A phenylalanine set in a loop is the most distinctive residue of this site on the large subunit of bacterial methylmalonyl-CoA mutase. The sequence used here may represent just one domain of the protein.

Target sequence: MQDEKRVRILMAKFGEGYENALVKLALAFRESGFEIIYTETQTPEAIVASAIQEDVDHIGITTLPGARIDDIRRVMQLLDKAGARDIGVTAGGFLSYDDIPKLKEVGIVQFFPMGTTIQELIDWARANIKQTH

Starting minibinder, 70 residues: MTEADKKYAKELLPVLKTLGKNAGMDEEDVAHAYAGIMEDVKDYSPEERQKFLSYLQENAKNRQEKLARQ

Predicted starting complex, target first:
Amino acid sequence: MQDEKRVRILMAKFGEGYENALVKLALAFRESGFEIIYTETQTPEAIVASAIQEDVDHIGITTLPGARIDDIRRVMQLLDKAGARDIGVTAGGFLSYDDIPKLKEVGIVQFFPMGTTIQELIDWARANIKQTH
Amino acid sequence: MTEADKKYAKELLPVLKTLGKNAGMDEEDVAHAYAGIMEDVKDYSPEERQKFLSYLQENAKNRQEKLARQ
Repeated sequence: MQDEKRVRILMAKFGEGYENALVKLALAFRESGFEIIYTETQTPEAIVASAIQEDVDHIGITTLPGARIDDIRRVMQLLDKAGARDIGVTAGGFLSYDDIPKLKEVGIVQFFPMGTTIQELIDWARANIKQTH
Repeated sequence: MTEADKKYAKELLPVLKTLGKNAGMDEEDVAHAYAGIMEDVKDYSPEERQKFLSYLQENAKNRQEKLARQ
């Protein structure tokens, strides 16, 4: 049996709350065969630096009350500046009403509205996130 | 808290519980989301508040319909 390299996902958040749900999400992804690197930093610069240093395939961002779309935009800008555009970014959860219409222009792969189940997120990740490193 | 704020909160909380349950949120997670949203909507006009609540209600309805088909 060959050792199998796992898809590596950096889990990050902007905003406060959801700590217990995020633990459940990380555990469920790991049990489904993903390698999860969870960071508590909320600065776009530190998030991108971690993604590159850890050679991740994807960044999954949970947006919590208090999250601003400008932080996600900064993540995308920093990935582009670093030549790391092959790292895909998804976001999901809560954004302020004024920020929801702006999601198309930010350049993330997919947004998952509040209420998306953990299993739906896993199913999407299996179908859509490919190992690139 | 004004009577309008209390009415909005009464309508918001069940929607957050429904959406939160789907996302794996416990009571503490729901309480944090509730508090954050109530803070955010303080700066909304009444029309913006209602549109946001309607958006969440429609999202919860769509999620329930989708899950019932599974």

That residue, target Phe94, shares the site with the nonpolar Pro65, Pro113 and Met114, the aromatic Tyr18 and Tyr97, and the polar Asn20 and Glu120. The binder meets them with three helices. All structures and binding outcomes here are computer predictions, not measurements. Each mutant is compared with the parent sequence, meaning the best design up to that point.

## Mutant 1

Binder Asn22, in helix 1, rests against target Gly115. What does p.Asn22Leu do?

Result: The mutant is predicted to bind better and becomes the parent sequence. Leu22 meets the same glycine, and a nonpolar side chain probably covers this stretch of backbone more favorably than an amide.

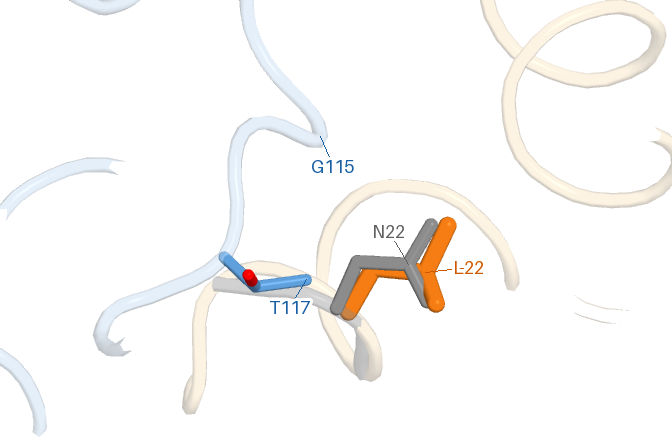
The p.Asn22Leu substitution beside target Gly115 and Thr117, with the old side chain gray, the new one orange and target residues blue. These views use one predicted model apiece and draw its polar contacts as dashes; a bond that most other predictions lack is treated as absent in the text.

## Mutant 2

Binder Ala23 in helix 1 grazes target Ala21, Gly115, Thr116 and Ile118, while Ala33 in helix 2 just reaches target Pro65 and Phe94. How does p.Ala23Gly + p.Ala33Met fare?

Result: Predicted affinity is higher, and both substitutions are kept. The Gly23 backbone hydrogen-bonds to target Tyr18, and Met33 lies against target Pro65, Phe94 and Met114, although binder Met25 loses contact with Met114. Closer backbone approach and fuller hydrophobic packing could each contribute.

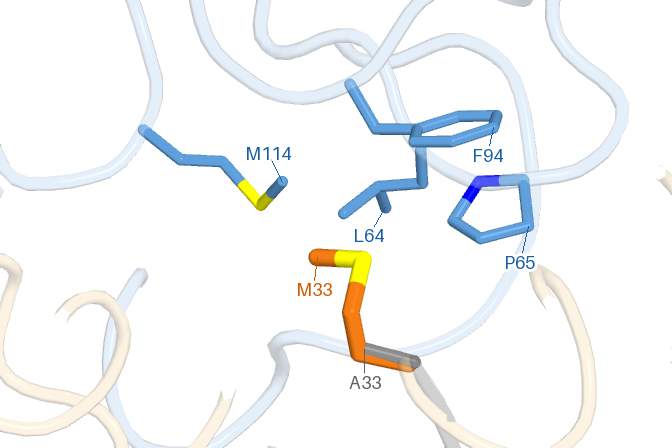
The p.Ala33Met substitution with target Leu64, Pro65, Phe94 and Met114.

## Mutant 3

In helix 3, binder Tyr55 touches target Ile100, and Arg63 touches target Gly115 and forms a salt bridge with Glu120. What follows from p.Tyr55Phe + p.Arg63Gln?

Result: Predicted affinity is about the same, so the parent sequence stays. Phe55 still meets Ile100, and Gln63 hydrogen-bonds to Glu120 and the Gly115 backbone, perhaps compensating for the salt bridge.

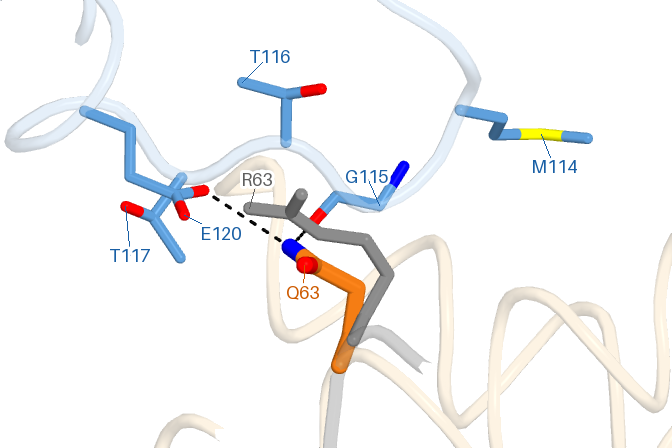
The p.Arg63Gln substitution near target Gly115 and Glu120.

## Mutant 4

Binder Asn59, in helix 3, hydrogen-bonds to the backbone of target Met114. What is the effect of p.Asn59Trp?

Result: Predicted binding hardly changes, and the substitution is dropped. Trp59 keeps that bond and adds contact with target Pro113, but binder Met33 loses target Phe94, which may cancel any gain.

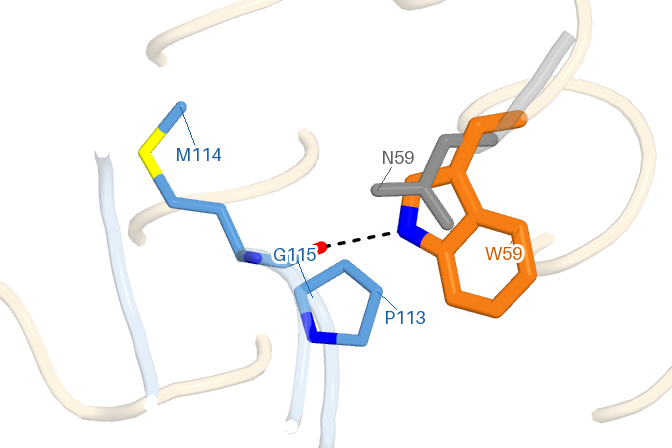
The p.Asn59Trp substitution beside target Pro113, Met114 and Gly115.

## Mutant 5

Along binder helix 3, Arg49 has no lasting target contact, Phe52 touches target Phe94 and Tyr97, and Arg63 meets target Gly115 and Glu120. What happens with p.Arg49Lys + p.Phe52Val + p.Arg63Gln?

Result: This mutant is predicted to bind better, and all three substitutions carry forward. Val52 retains only Tyr97, while Gln63 again hydrogen-bonds to Gly115 and Glu120. Binder Glu28 and Asp40 gain hydrogen bonds to target Asn20 and Ser96, respectively, whereas binder Met33 loses Phe94 and binder Tyr44 loses Tyr97. The smaller valine may let the helices resettle, but its effect is not isolated.

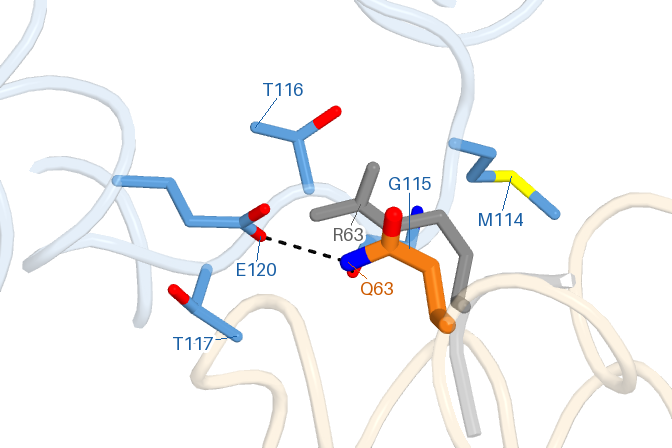
The p.Arg63Gln substitution with target Met114 through Thr117 and Glu120.

## Mutant 6

Binder Met1 makes no stable target contact. In helix 2, His32 brushes target Gly17, and Asp40 touches target Phe94 and hydrogen-bonds to Ser96. How does p.Met1Pro + p.His32Ser + p.Asp40Leu compare?

Result: Predicted affinity is similar, and none is kept. Pro1 stays off the interface, Ser32 grazes target Glu16 and Gly17, and Leu40 meets Phe94. Binder Leu16, Ile37 and Val52 gain nonpolar contacts, possibly offset by lost hydrogen bonds to target Ser96 and Tyr18.

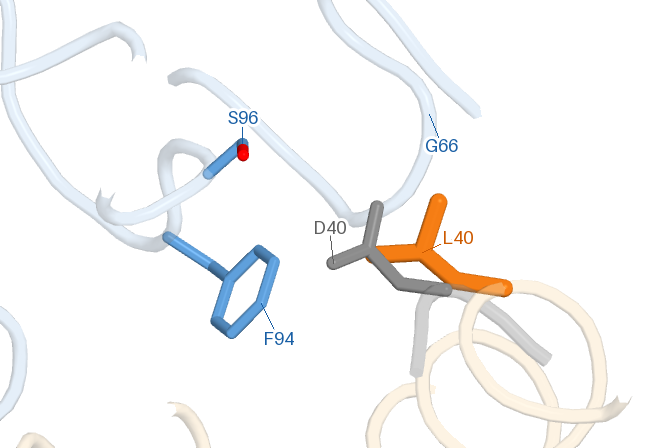
The p.Asp40Leu substitution with target Gly66, Phe94 and Ser96.

## Mutant 7

Binder Leu19 in helix 1 covers target Met114 and Gly115, loop residue Asp26 hydrogen-bonds to target Asn20, and Gln63 bonds to target Gly115 and Glu120. What does p.Leu19Asp + p.Asp26Arg + p.Gln63Met do?

Result: Predicted affinity is far lower, and the mutant is discarded. It cannot be placed reliably on the target, so there are no new contacts to interpret. Putting a charge against Met114 and replacing hydrogen-bonding groups are both plausible causes.

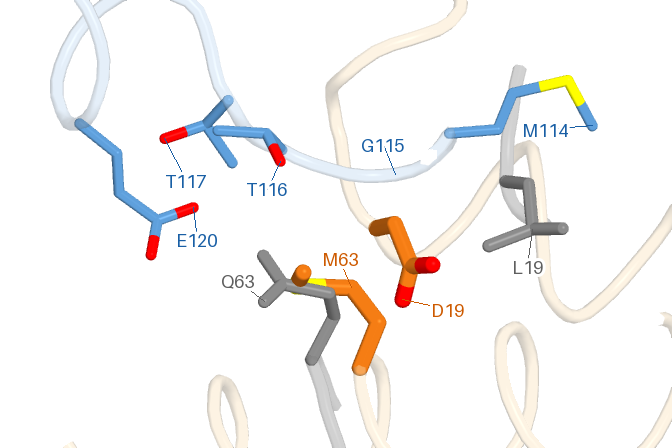
The p.Gln63Met and p.Leu19Asp substitutions laid onto the earlier design's pose, near target Met114, Gly115 and Glu120.

## Mutant 8

The backbone of binder Gly23 bonds to target Tyr18, and Ile37 in helix 2 leans on target Phe94. What comes of p.Gly23Lys + p.Ile37Val?

Result: The mutant is predicted to bind far worse, so the parent sequence stands. The binder sits differently, with Lys23 on target Tyr97 and Val37 on target Met114. Lysine may not fit the original arrangement, though the valine could share responsibility.

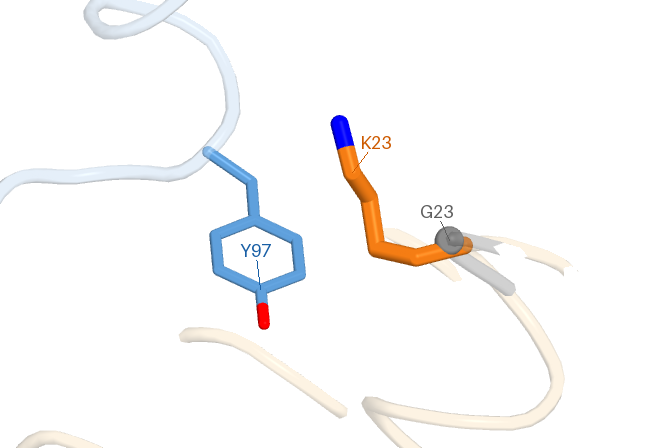
The p.Gly23Lys substitution beside target Tyr97, with the old binder laid onto the new pose.

## Mutant 9

In helix 3, binder Lys51 and Val52 both contact target Tyr97, while Asn59 now only skims target Pro113 and Met114. How does p.Lys51Arg + p.Val52Ile + p.Asn59Glu fare?

Result: Predicted affinity is lower, and the set is dropped. Arg51 and Ile52 keep Tyr97, Glu59 meets Pro113, and binder Ile37 gains target Pro65. However, binder Asp40 loses target Phe94 and Ser96, and Leu22 loses target Thr117. These losses, or a charge beside the nonpolar proline, may be the cost.

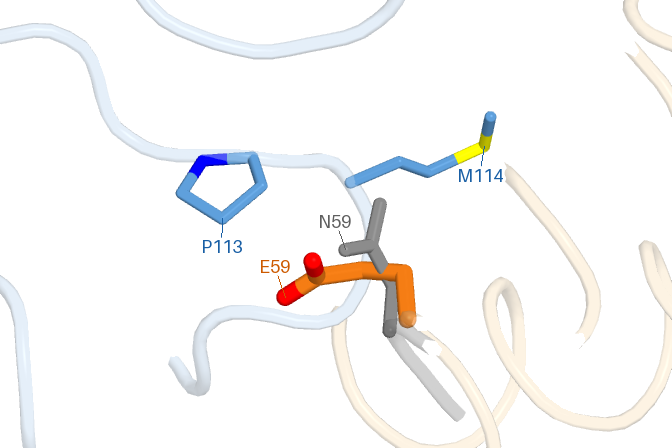
The p.Asn59Glu substitution with target Pro113 and Met114.

## Mutant 10

Binder Gln63 hydrogen-bonds to target Glu120 and the Gly115 backbone. What does p.Gln63His change?

Result: The histidine mutant is predicted to bind worse, and glutamine stays. His63 rests on target Gly115 and Thr116 but makes neither bond, and binder Glu28 loses its bond to target Asn20. The flexible amide probably reaches partners that the ring cannot.

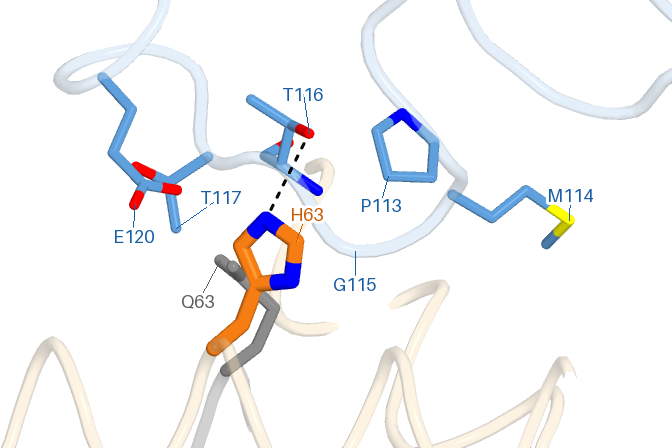
The p.Gln63His substitution near target Gly115, Thr116 and Glu120.

## Mutant 11

Binder Asp40 touches target Phe94 and bonds to Ser96. What does p.Asp40Leu do alone?

Result: Predicted affinity is essentially unchanged, and the parent sequence remains. Binder Leu40, Val52 and Leu56 gather on Phe94, and Ile37 reaches target Pro65. This packing seems to be balanced by the loss of hydrogen bonds to target Ser96 and Tyr18 and of contact with Thr117.

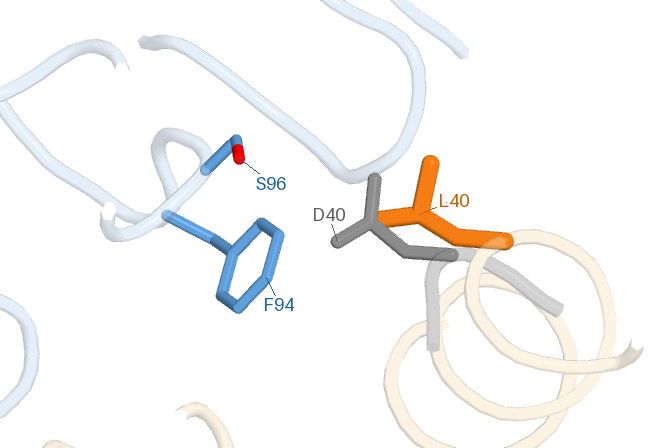
The p.Asp40Leu substitution beside target Phe94 and Ser96.

## Mutant 12

Binder Lys10, in helix 1, has no persistent target partner, and Asn59 lightly touches target Pro113 and Met114. What follows from p.Lys10Arg + p.Asn59Val?

Result: The mutant is predicted to bind about as well and is not adopted. Arg10 also lacks a partner. Val59 settles against Pro113 while binder Leu22 loses target Thr117, perhaps an even trade.

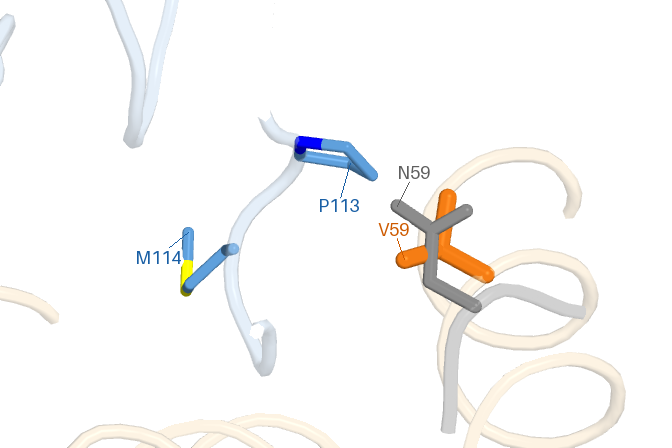
The p.Asn59Val substitution with target Pro113 and Met114.

## Mutant 13

Binder Gly23 bonds to target Tyr18, Met33 contacts target Pro65 and Met114, and Ile37 contacts target Phe94. What happens with p.Gly23Trp + p.Met33Trp + p.Ile37Tyr?

Result: Predicted affinity is much lower, and nothing carries forward. Trp23 keeps the bond and spreads over target Gly92, Gly93 and Met114 through Thr116. Trp33 adds target Leu64 and Gly93, and Tyr37 keeps Phe94. Yet binder Leu19, Leu22 and Gly24 lose their respective contacts with target Gly115, Thr117 and Lys24, suggesting that the bulky rings displace helix 1 and the following loop.

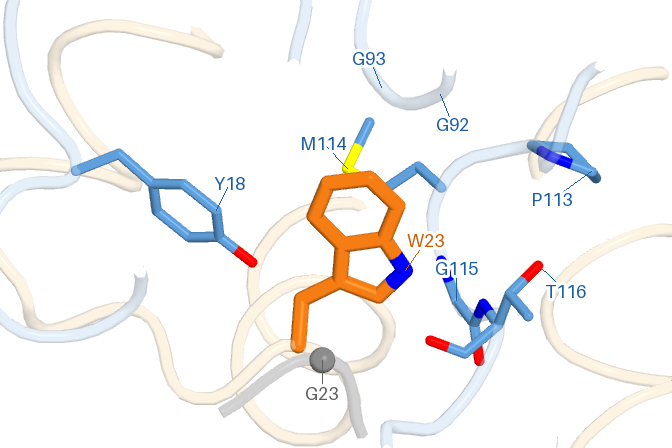
The p.Gly23Trp substitution among target Tyr18, Gly92, Gly93 and Pro113 through Thr116.

## Mutant 14

Binder His32 makes only glancing contact with target Gly17. What is the effect of p.His32Ser?

Result: Predicted binding stays level, so histidine remains. Ser32 brushes target Glu16 and Gly17, and binder Asp40 loses its bond to target Ser96. Neither side chain at position 32 appears to contribute much.

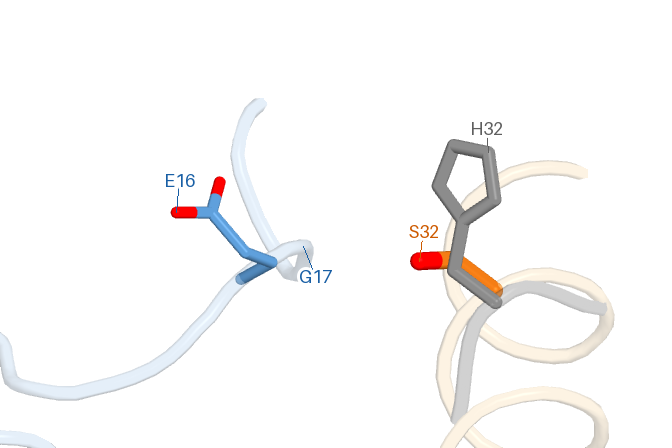
The p.His32Ser substitution near target Glu16 and Gly17.

## Mutant 15

Binder Ile37 meets target Phe94, Asn59 skims target Pro113 and Met114, and Lys66 in helix 3 forms a salt bridge with target Glu120. How does p.Ile37Phe + p.Asn59Thr + p.Lys66Met compare?

Result: It is predicted to bind worse and is set aside. Phe37, Thr59 and Met66 touch Phe94, Pro113 and Glu120, respectively, and binder Leu22 loses target Thr117. The missing salt bridge is a plausible cause, though it is not tested separately.

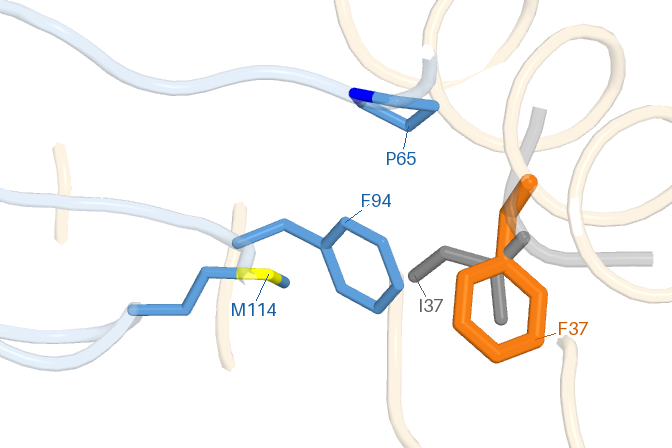
The p.Ile37Phe substitution with target Pro65, Phe94 and Met114.

## Mutant 16

Binder Thr18, in helix 1, has no regular target contact, while Asp40 meets target Phe94 and Ser96. What does p.Thr18Ile + p.Asp40Leu do?

Result: Little changes in predicted affinity, and neither is retained. Ile18 finds no partner. Binder Leu40 and Val52 touch Phe94, Leu16 gains target Met114, and Ile37 gains target Pro65. Again, added packing may only repay the lost Ser96 bond.

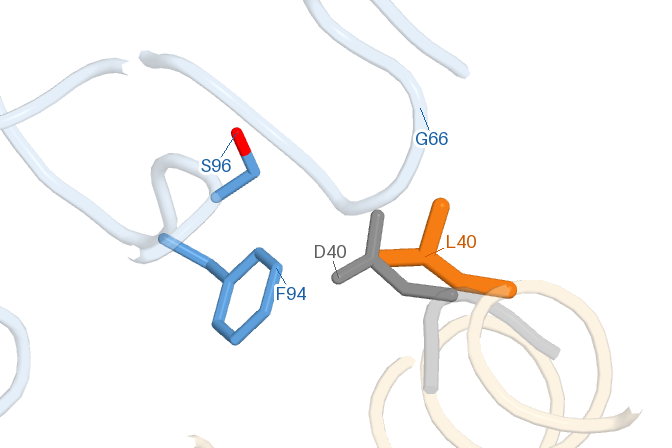
The p.Asp40Leu substitution near target Gly66, Phe94 and Ser96.

## Mutant 17

Binder Thr2 lies off the interface, Asp40 meets target Phe94 and Ser96, and Asn59 grazes target Pro113 and Met114. What comes of p.Thr2Ser + p.Asp40Leu + p.Asn59Val?

Result: Predicted affinity is higher, making this the parent sequence. Binder Leu40, Val52 and Leu56 contact Phe94, Val59 contacts Pro113, and Ile37 gains target Pro65. The bonds to target Ser96 and Tyr18 and the Thr117 contact are lost. Leu40 and Val59 bring no gain in separate mutants, so their packing may pay off only together, although a role for the noncontacting Ser2 cannot be excluded.

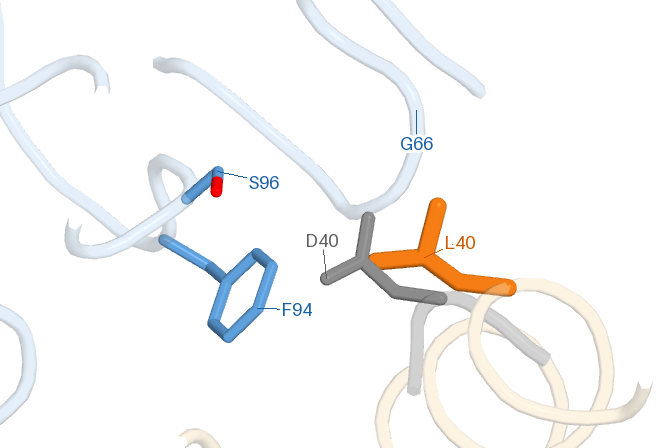
The p.Asp40Leu substitution alongside target Gly66, Phe94 and Ser96.

## Mutant 18

Neither binder Met1 nor Thr18 holds a steady contact with the target. How does p.Met1Pro + p.Thr18Ile fare?

Result: Predicted binding is much the same, and the parent sequence is kept. Neither new residue engages the target, which probably explains the outcome.

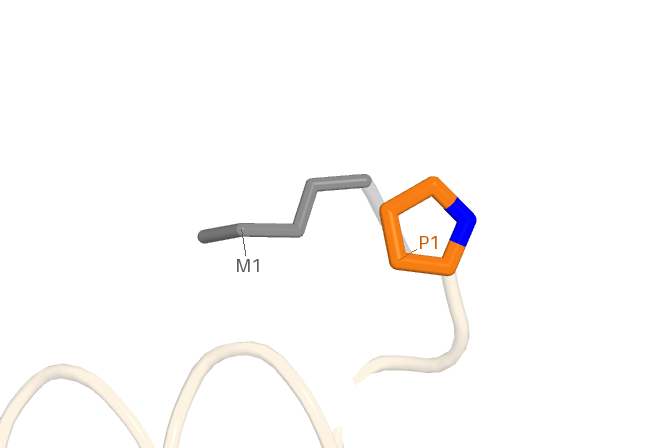
The p.Met1Pro substitution, with no target residue close enough to draw.

## What the target favors

Mutant 17 is the best design overall and is predicted to bind far better than the start, with a confidently modelled interface. It carries p.Thr2Ser + p.Asn22Leu + p.Ala23Gly + p.Ala33Met + p.Asp40Leu + p.Arg49Lys + p.Phe52Val + p.Asn59Val + p.Arg63Gln.

Final sequence: MSEADKKYAKELLPVLKTLGKLGGMDEEDVAHMYAGIMELVKDYSPEEKQKVLSYLQEVAKNQQEKLARQ

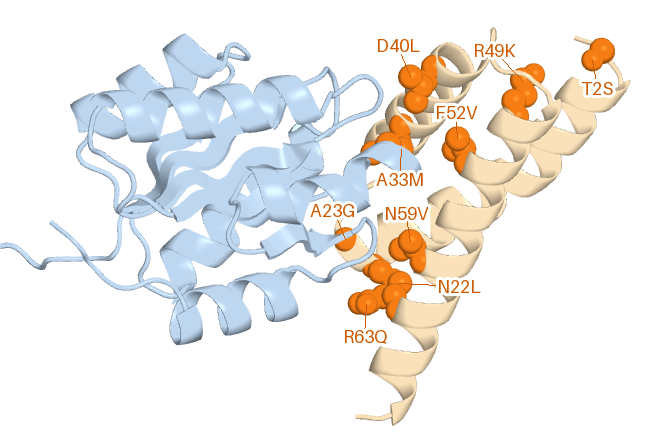
The final complex, with the target pale blue, the binder pale orange and side chains that differ from the start as orange spheres.

The predictions favor medium-sized nonpolar side chains over the target's loops. Binder Leu16, Leu19 and Leu22 cover target Met114 and Gly115, and Met33 spans target Pro65 and Met114. Binder Ile37, Leu40, Val52 and Leu56 surround target Phe94, while Val59 meets target Pro113. Nearby, binder Lys51, Val52 and Tyr55 rest on target Tyr97. Among these, only Leu22 shows a predicted benefit as a single substitution.

Around that core, the favored design matches polar groups. Binder Asp26 and Glu28 hydrogen-bond to target Asn20, Asp29 to the target backbone from Glu19 to Ala21, and the Gly24 backbone to target Lys24. Binder Gln63 links target Gly115 and Glu120, and Lys66 supplies a positive charge for that glutamate.

The predictions disfavor histidine at binder position 63. They also disfavor combinations that put large residues at 23, aromatic rings at 33 or 37, or acidic groups at 19 or 59, or that replace Asp26 or Lys66, although individual blame is uncertain. They reward added packing that preserves the overall fit more than added bulk.